# Mutating a minibinder against a fatty-acid binding domain protein

The starting design is a 76-residue helical minibinder that rests its third and fourth helices against a protein annotated as containing a cytosolic fatty-acid binding domain.

Target, possibly a single domain: MTIKLRAHHLLCMLTYIGKGYSVAFTENYDRIIARIAAGEDILIQEGPDDVCQPLLGDSDPHCFRDSVVERDAKAAADVGLLLGKTIQAGDVLTLDGETVARFRGAFGQGTTRTACAGCEWFDLCSTISKADYADTRLQLPSL

Starting binder: GSKLEKLKEEFKELLKNLPEDEEELLELMKKIMEKYEDLKEEAMEIFKESMEELGVKNPVDLMWVFQQAVFGAKHQ

Here is the predicted structure of the unmutated complex.
């Protein structure tokens, strides 16, 4: 099975603490995070992804806003620079503990946060990063 | 003191006397933000400073609730 993610969710999941828009959203996100932590493949895609699924019934879905589409482009660029390769729709990747640690290190230094500018969650995500990602749901063993 | 200083004092008093119930905490934070609506742009930084100065043990939990008081009146 393959998890479908838009590019900026590669960054947002680093600071996900099990809280969000609704119980349906967090229950879905928790399942996705567990699958990622188990090593399931991630397919990068444009537009609403598996994380967005519970939000698609809203009268003004967040996932289709132009600001979120622009954030995907910025996130893909930042992650691509970190990894030394192009990140685009159709790419498949998996995450391990080393890669997540690299993403979190760069996120904490602000080098991958071009997409975060103007985000209502900016300060919360910064606080989580300063707390060394304690209580985040994405936890990969580094044994 | 200035209105900014008064806001900081209200945040510090709240942080020293946290209710056990998160819903009550959210309501108290909303009341402060209503009283200081004209300082909404400054409020996040002042709240962060207040948490740092008091050395709070649970900054992520507190920031989550405060985020909802500032931005997510309906669901954030």
């Amino acid at each position: 099975m393959t998890i479908k993610l838009r590019a900026h969710h590669l960054l947002c999941m680093l600071t996900y603490i099990g809280k969000g828009y609704s119980v349906a959203f967090t229950e879905n996100y928790d399942r996705i995070i567990a699958r990622i932590a188990a090593g399931e493949d991630i397919l990068i895609q444009e537009g609403p992804d598996d994380v967005c699924q519970p939000l698609l019934g809203d009268s003004d879905p967040h996932c289709f806003r132009d600001s979120v589409v622009e954030r995907d482009a910025k996130a893909a660029a930042d992650v691509g620079l970190l990894l030394g390769k192009t990140i685009q729709a159709g790419d498949v990747l998996t995450l391990d503990g080393e890669t997540v640690a690299r993403f979190r290190g760069a996120f904490g230094q602000g080098t991958t946060r071009t997409a975060c500018a103007g985000c209502e969650w900016f300060d919360l995500c910064s606080t989580i990063s300063k707390a060394d990602y304690a209580d985040t749901r994405l936890q990969l063993p580094s044994l | 003191g200035s209105k900014l200083e008064k806001l900081k004092e209200e945040f510090k008093e709240l942080l020293k006397n946290l209710p056990e119930d998160e819903e009550e905490l959210l309501e108290l934070m909303k009341k402060i933000m209503e009283k200081y609506e004209d300082l909404k742009e400054e409020a996040m930084e002042i709240f962060k400073e207040s948490m740092e100065e008091l050395g709070v043990k649970n900054p992520v939990d507190l920031m989550w609730v405060f985020q909802q008081a500032v931005f997510g009146a309906k669901h954030q």

The binder's V60, M63, W64, Q67 and F71 lie along a largely helical target stretch from E120 to I128. Its M44 and K48 meet target D123, and its E22 pairs with target K19.

All structures here are modeled, so every binding effect is a prediction. Mutations are made in the binder, always on the best design so far, called the template.

## M63L + Q67M + H75F

Q: M63 contacts target L124 and T127, Q67 meets W121 and hydrogen-bonds to E120's backbone, and H75 grazes Y21. Does this design at least match the template?

A: No, it is predicted to fall short. L63 trades target T127 for D123, and M67 and F75 contact W121. The added nonpolar contact may not repay the lost hydrogen bond.

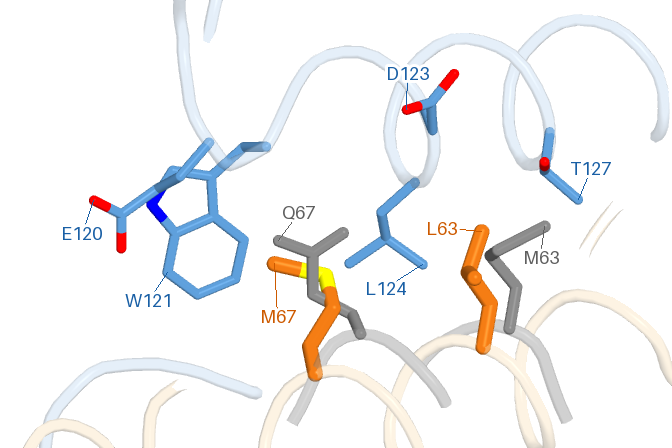
M63L + Q67M near target E120, W121, L124 and T127, with old side chains gray, new ones orange and target residues blue. Each close-up shows one of several predicted models, with close polar atoms joined by dashes; the text follows the consensus of the predictions, so the two can differ.

## K3R + K6E + E45R + F66L

Q: None of these residues holds a steady target contact. Is this design a stronger or weaker binder than the template?

A: Stronger, by prediction, and it becomes the template. R45 makes a backbone hydrogen bond to target D123, while binder P59 and M63 gain contacts with T127 and D123, respectively. Replacing negative charge with positive near an aspartate plausibly helps, though no mutation is isolated.

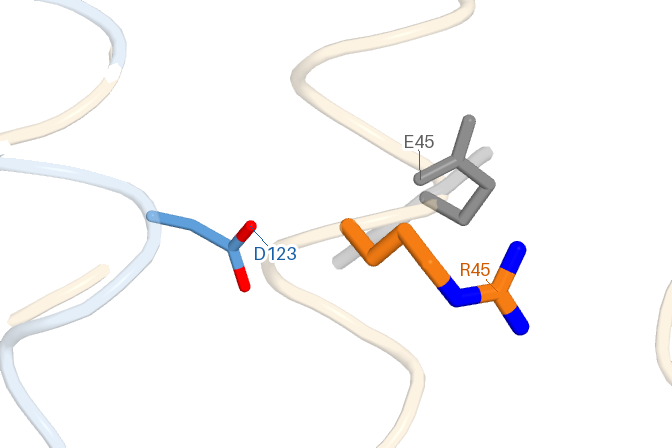
E45R beside target D123.

## V60A + K74R + Q76E

Q: V60 rests on target T127 and I128, K74 pairs with E120, and Q76 is free. Do these mutations damage the interface?

A: Yes, predicted binding suffers badly. A60 keeps only target I128, R74 leaves E120, and binder R45 loses its hydrogen bond. Alanine may be too small to fill valine's place.

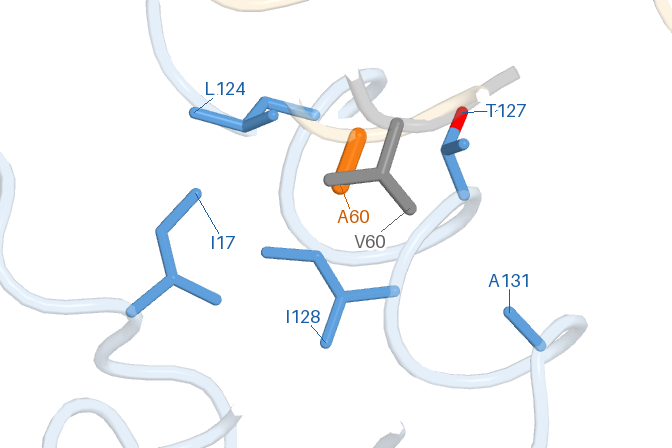
V60A near target T127 and I128.

## R45K

Q: R45 has a backbone hydrogen bond to target D123. Does lysine hold the target more firmly?

A: No, about as firmly in the model, so R45 stays. K45 only brushes D123, suggesting that this hydrogen bond is dispensable.

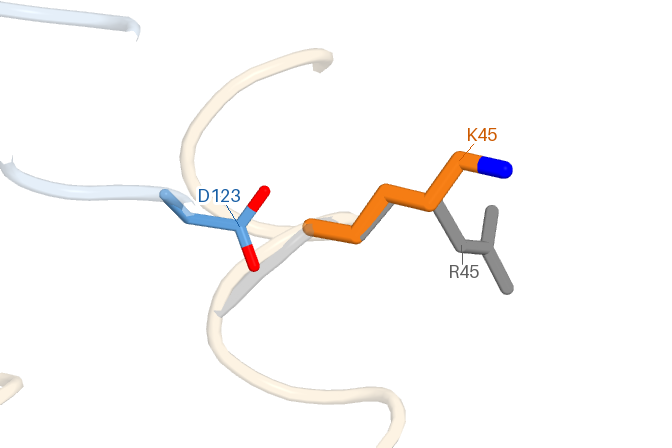
R45K beside target D123.

## Q76W

Q: The terminal Q76 has no lasting target contact. Which binds more strongly, this design or the template?

A: Neither; their predictions are equivalent, and Q76 stays. W76 reaches target H9, Y21, F25 and W121, but anchoring a flexible tail may cost as much as it gains.

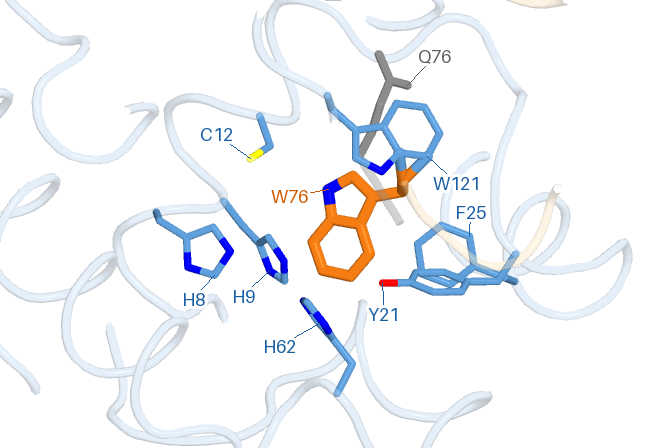
Q76W among target H9, Y21, F25 and W121.

## K48V + E52D + Q76Y

Q: K48 and E52 form salt bridges with target D123 and K130, respectively, while Q76 is free. Is this design preferable to the template?

A: No, predicted binding is similar, and the template stands. Both bridges and binder R45's hydrogen bond disappear, while Y76 meets target Y21. Either these polar links contribute little or the tyrosine compensates.

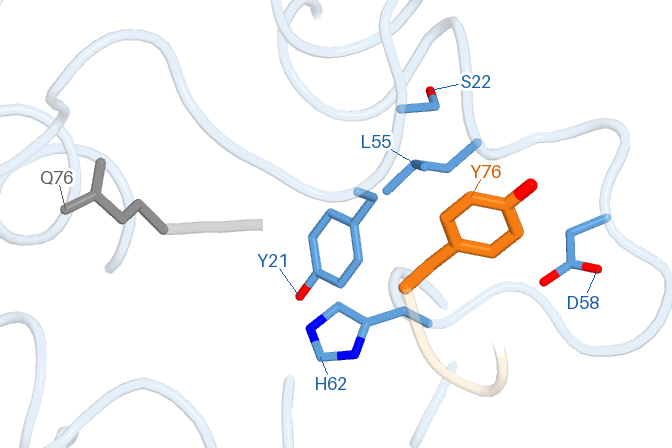
Q76Y near target Y21 and S22, with the old binder laid onto the new pose.

## K74R

Q: K74 lies against target E120 in a salt bridge. Is arginine at least as good?

A: Yes, it is expected to match the template, which keeps K74. R74 preserves the charge and the bridge, so this mutation alone is unlikely to explain the loss with V60A + K74R + Q76E.

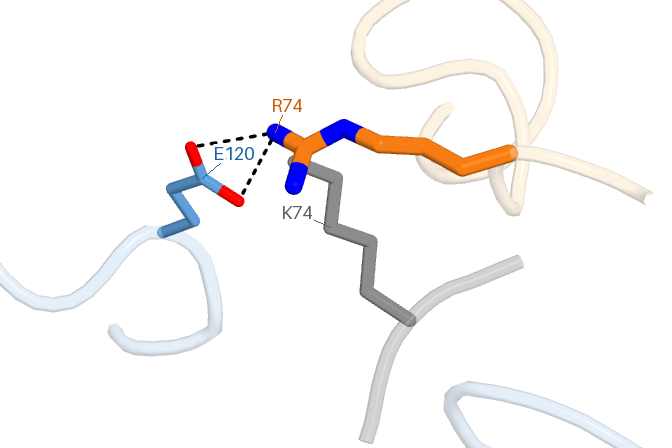
K74R beside target E120, with the old binder laid onto the new pose.

## Q67F

Q: Q67 touches target W121 and hydrogen-bonds to E120's backbone. Does phenylalanine make a stronger or weaker binder?

A: A stronger one, as modeled, and this becomes the template. The pose shifts, and F67 lies against target E120 and W121. An aromatic ring beside tryptophan probably repays the lost hydrogen bond, which the earlier design with methionine may have failed to do.

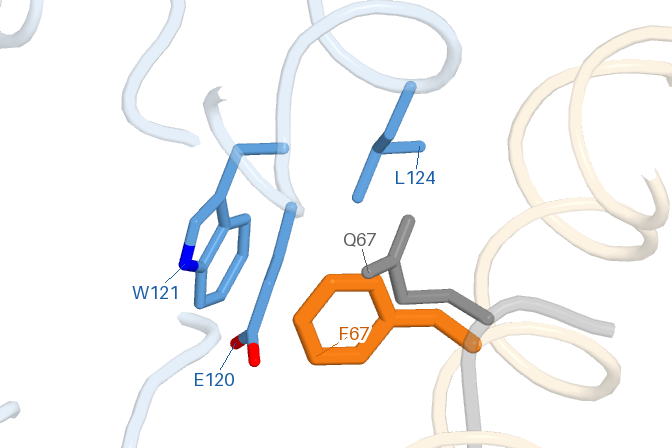
Q67F near target E120, W121 and L124.

## M63R + F71E + H75F

Q: M63 spans target D123, L124 and T127, F71 covers E120, and H75 is unengaged. Do these mutations harm binding?

A: Yes, severely in the prediction, and the binder finds no reliable placement. R63 likely forces charge against target L124, while E71 could repel E120.

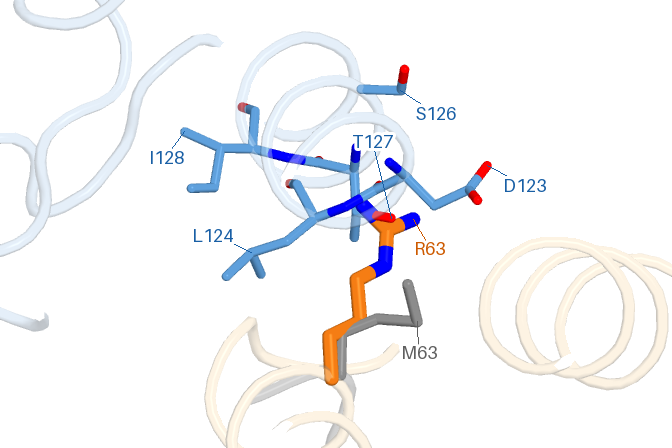
M63R near target D123, L124 and T127, laid onto the template's pose.

## E6K + M51I + V65I

Q: None of these residues steadily touches the target. Does this design bind more firmly than the template?

A: Yes, it is computed to bind more firmly and becomes the template. The new residues, including the restored K6, also lack steady target contacts, so the interface does not explain the gain. The isoleucines might improve the binder's internal packing.

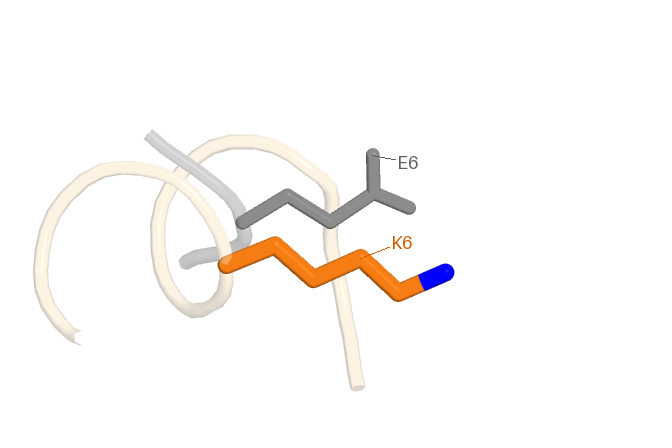
E6K, with no target residue close enough to draw.

## R45K + W64D + Q76T

Q: R45 bonds to target D123, W64 lies against K19 and W121, and Q76 is free. Which ranks higher, this design or the template?

A: The template is predicted to bind more strongly. K45 keeps the bond, T76 grazes target V23, and D64 pairs with K19 but loses W121. Since R45K alone was neutral, the likely cost is exchanging a broad ring for a salt bridge.

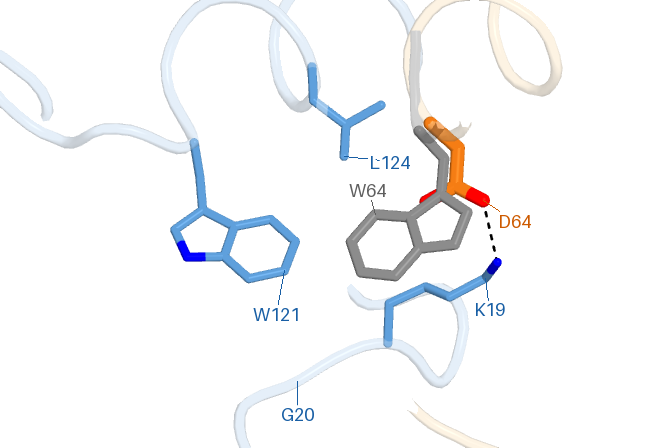
W64D near target K19 and W121.

## M44E + K48R + K74M

Q: M44 and K48 contact target D123, the latter through a salt bridge, while K74 is now unengaged. Would this design be preferred?

A: No, the template's predicted binding is far better. R48 keeps the bridge, but E44 puts negative charge beside target D123. Repulsion may explain why binder R45 loses its hydrogen bond and M63 slips off target L124.

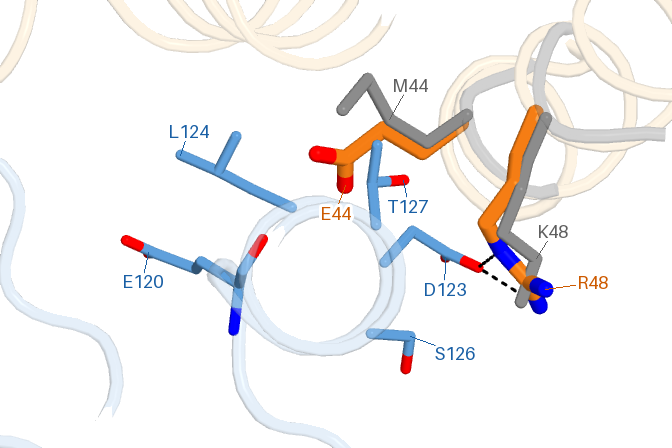
M44E + K48R around target D123 and S126.

## E52L + V60M + F67S + Q76R

Q: E52 pairs with target K130, V60 contacts T127 and I128, F67 meets E120 and W121, and Q76 is free. Does this design equal or beat the template?

A: No, it is predicted to fall far short, with no dependable pose. Serine removes the ring that helped at 67, and methionine may crowd position 60.

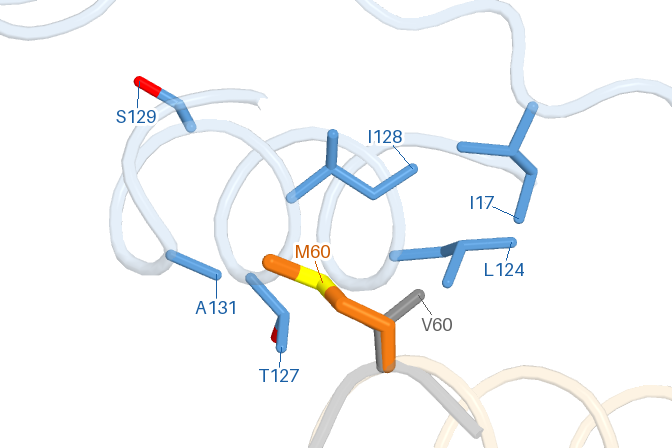
V60M near target T127 and I128, laid onto the template's pose.

## W64L + F67V + F71A

Q: W64, F67 and F71 together cover target K19, E120 and W121. Is this design stronger or weaker than the template?

A: Much weaker, by prediction. L64 contacts target I17, K19 and L124, V67 keeps only W121, and A71 loses contact. Smaller nonpolar side chains apparently cannot replace the rings' combined surface.

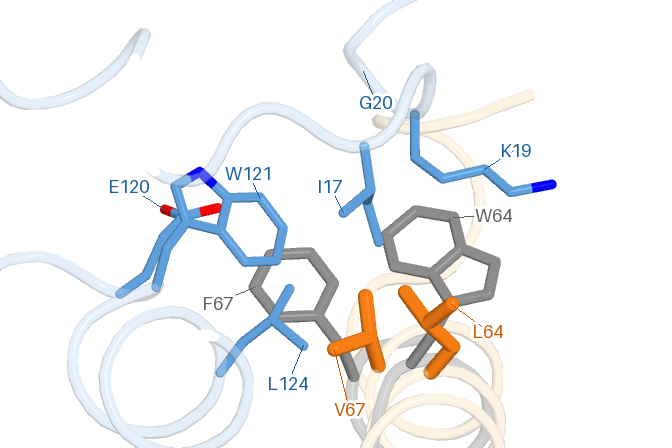
W64L + F67V near target K19, E120, W121 and L124.

## R45I + M63L + Q76V

Q: R45 bonds to target D123, M63 spans D123, L124 and T127, and Q76 is free. Do these mutations damage the interface?

A: Yes, modeled binding drops sharply. I45 and V76 only skim the target, and L63 retains just T127. Both designs containing M63L fare worse, hinting that methionine's flexible reach matters, though neither isolates it.

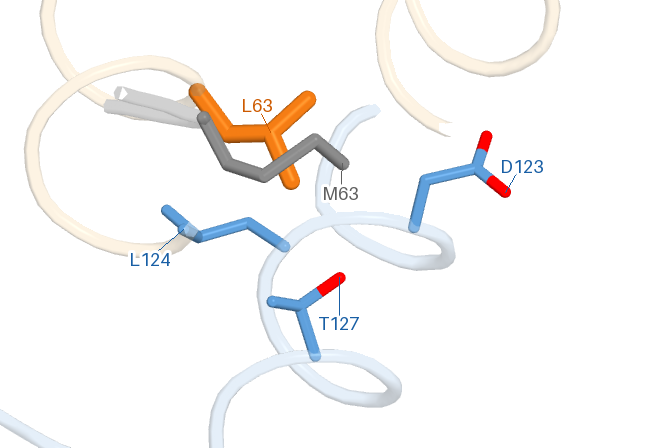
M63L near target D123, L124 and T127.

## R45K + V60W + W64Q + K74S

Q: R45 bonds to target D123, V60 touches T127 and I128, W64 meets K19 and W121, and K74 is unengaged. Is the target held more firmly after these mutations?

A: No, far less firmly in the prediction, and the pose is uncertain. Tryptophan may overfill position 60, while glutamine removes the ring at 64.

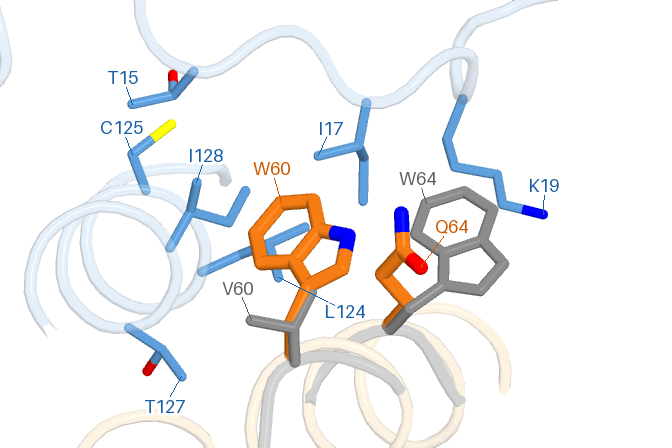
V60W + W64Q near target K19, L124, T127 and I128, laid onto the template's pose.

## R45S + V60T + M63S + W64E

Q: R45, V60, M63 and W64 together contact target K19, W121, D123, L124, T127 and I128. Which binds more strongly, this design or the template?

A: The template, by a wide predicted margin. No convincing pose emerges, probably because much of the binder's nonpolar face turns polar.

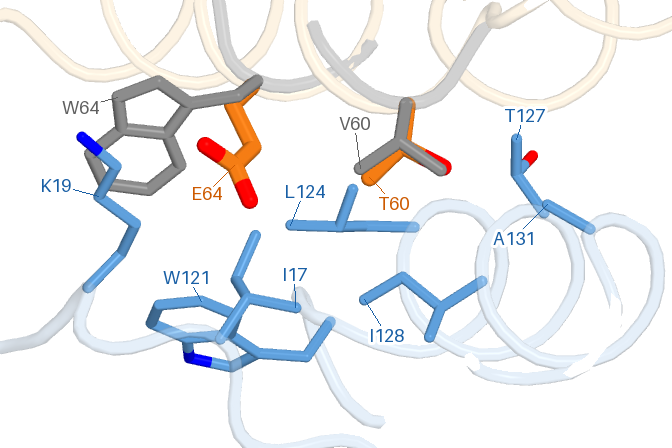
V60T + W64E near target K19, W121, T127 and I128, laid onto the template's pose.

## What this target wants

The best design carries K3R + E45R + M51I + V65I + F66L + Q67F. It has a confidently modeled interface and is predicted to bind far better than the start.

Final binder: GSRLEKLKEEFKELLKNLPEDEEELLELMKKIMEKYEDLKEEAMRIFKESIEELGVKNPVDLMWILFQAVFGAKHQ

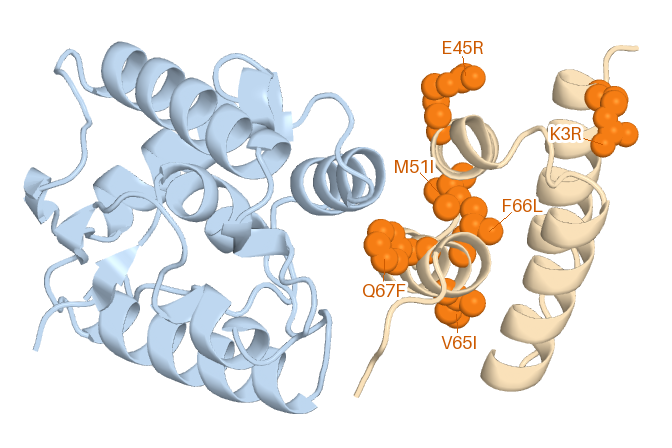
The final complex, with the target pale blue, the binder pale orange and side chains that differ from the start as orange spheres.

The predictions favor a nonpolar fourth helix on the binder: compact V60 against target T127 and I128, flexible M63 across D123, L124 and T127, and aromatic W64, F67 and F71 over K19, E120 and W121. Only F67's benefit is isolated; the other preferences are inferred from combined mutations.

Beside target D123, they favor uncharged M44 and arginine or lysine at binder position 45. The salt bridges from binder K48 and E52 look more negotiable, and extra contacts from position 76 bring no predicted gain.

They disfavor acidic residues beside target D123 or E120, resizing binder V60, shrinking the aromatic rings, and putting polar or charged side chains on the nonpolar face.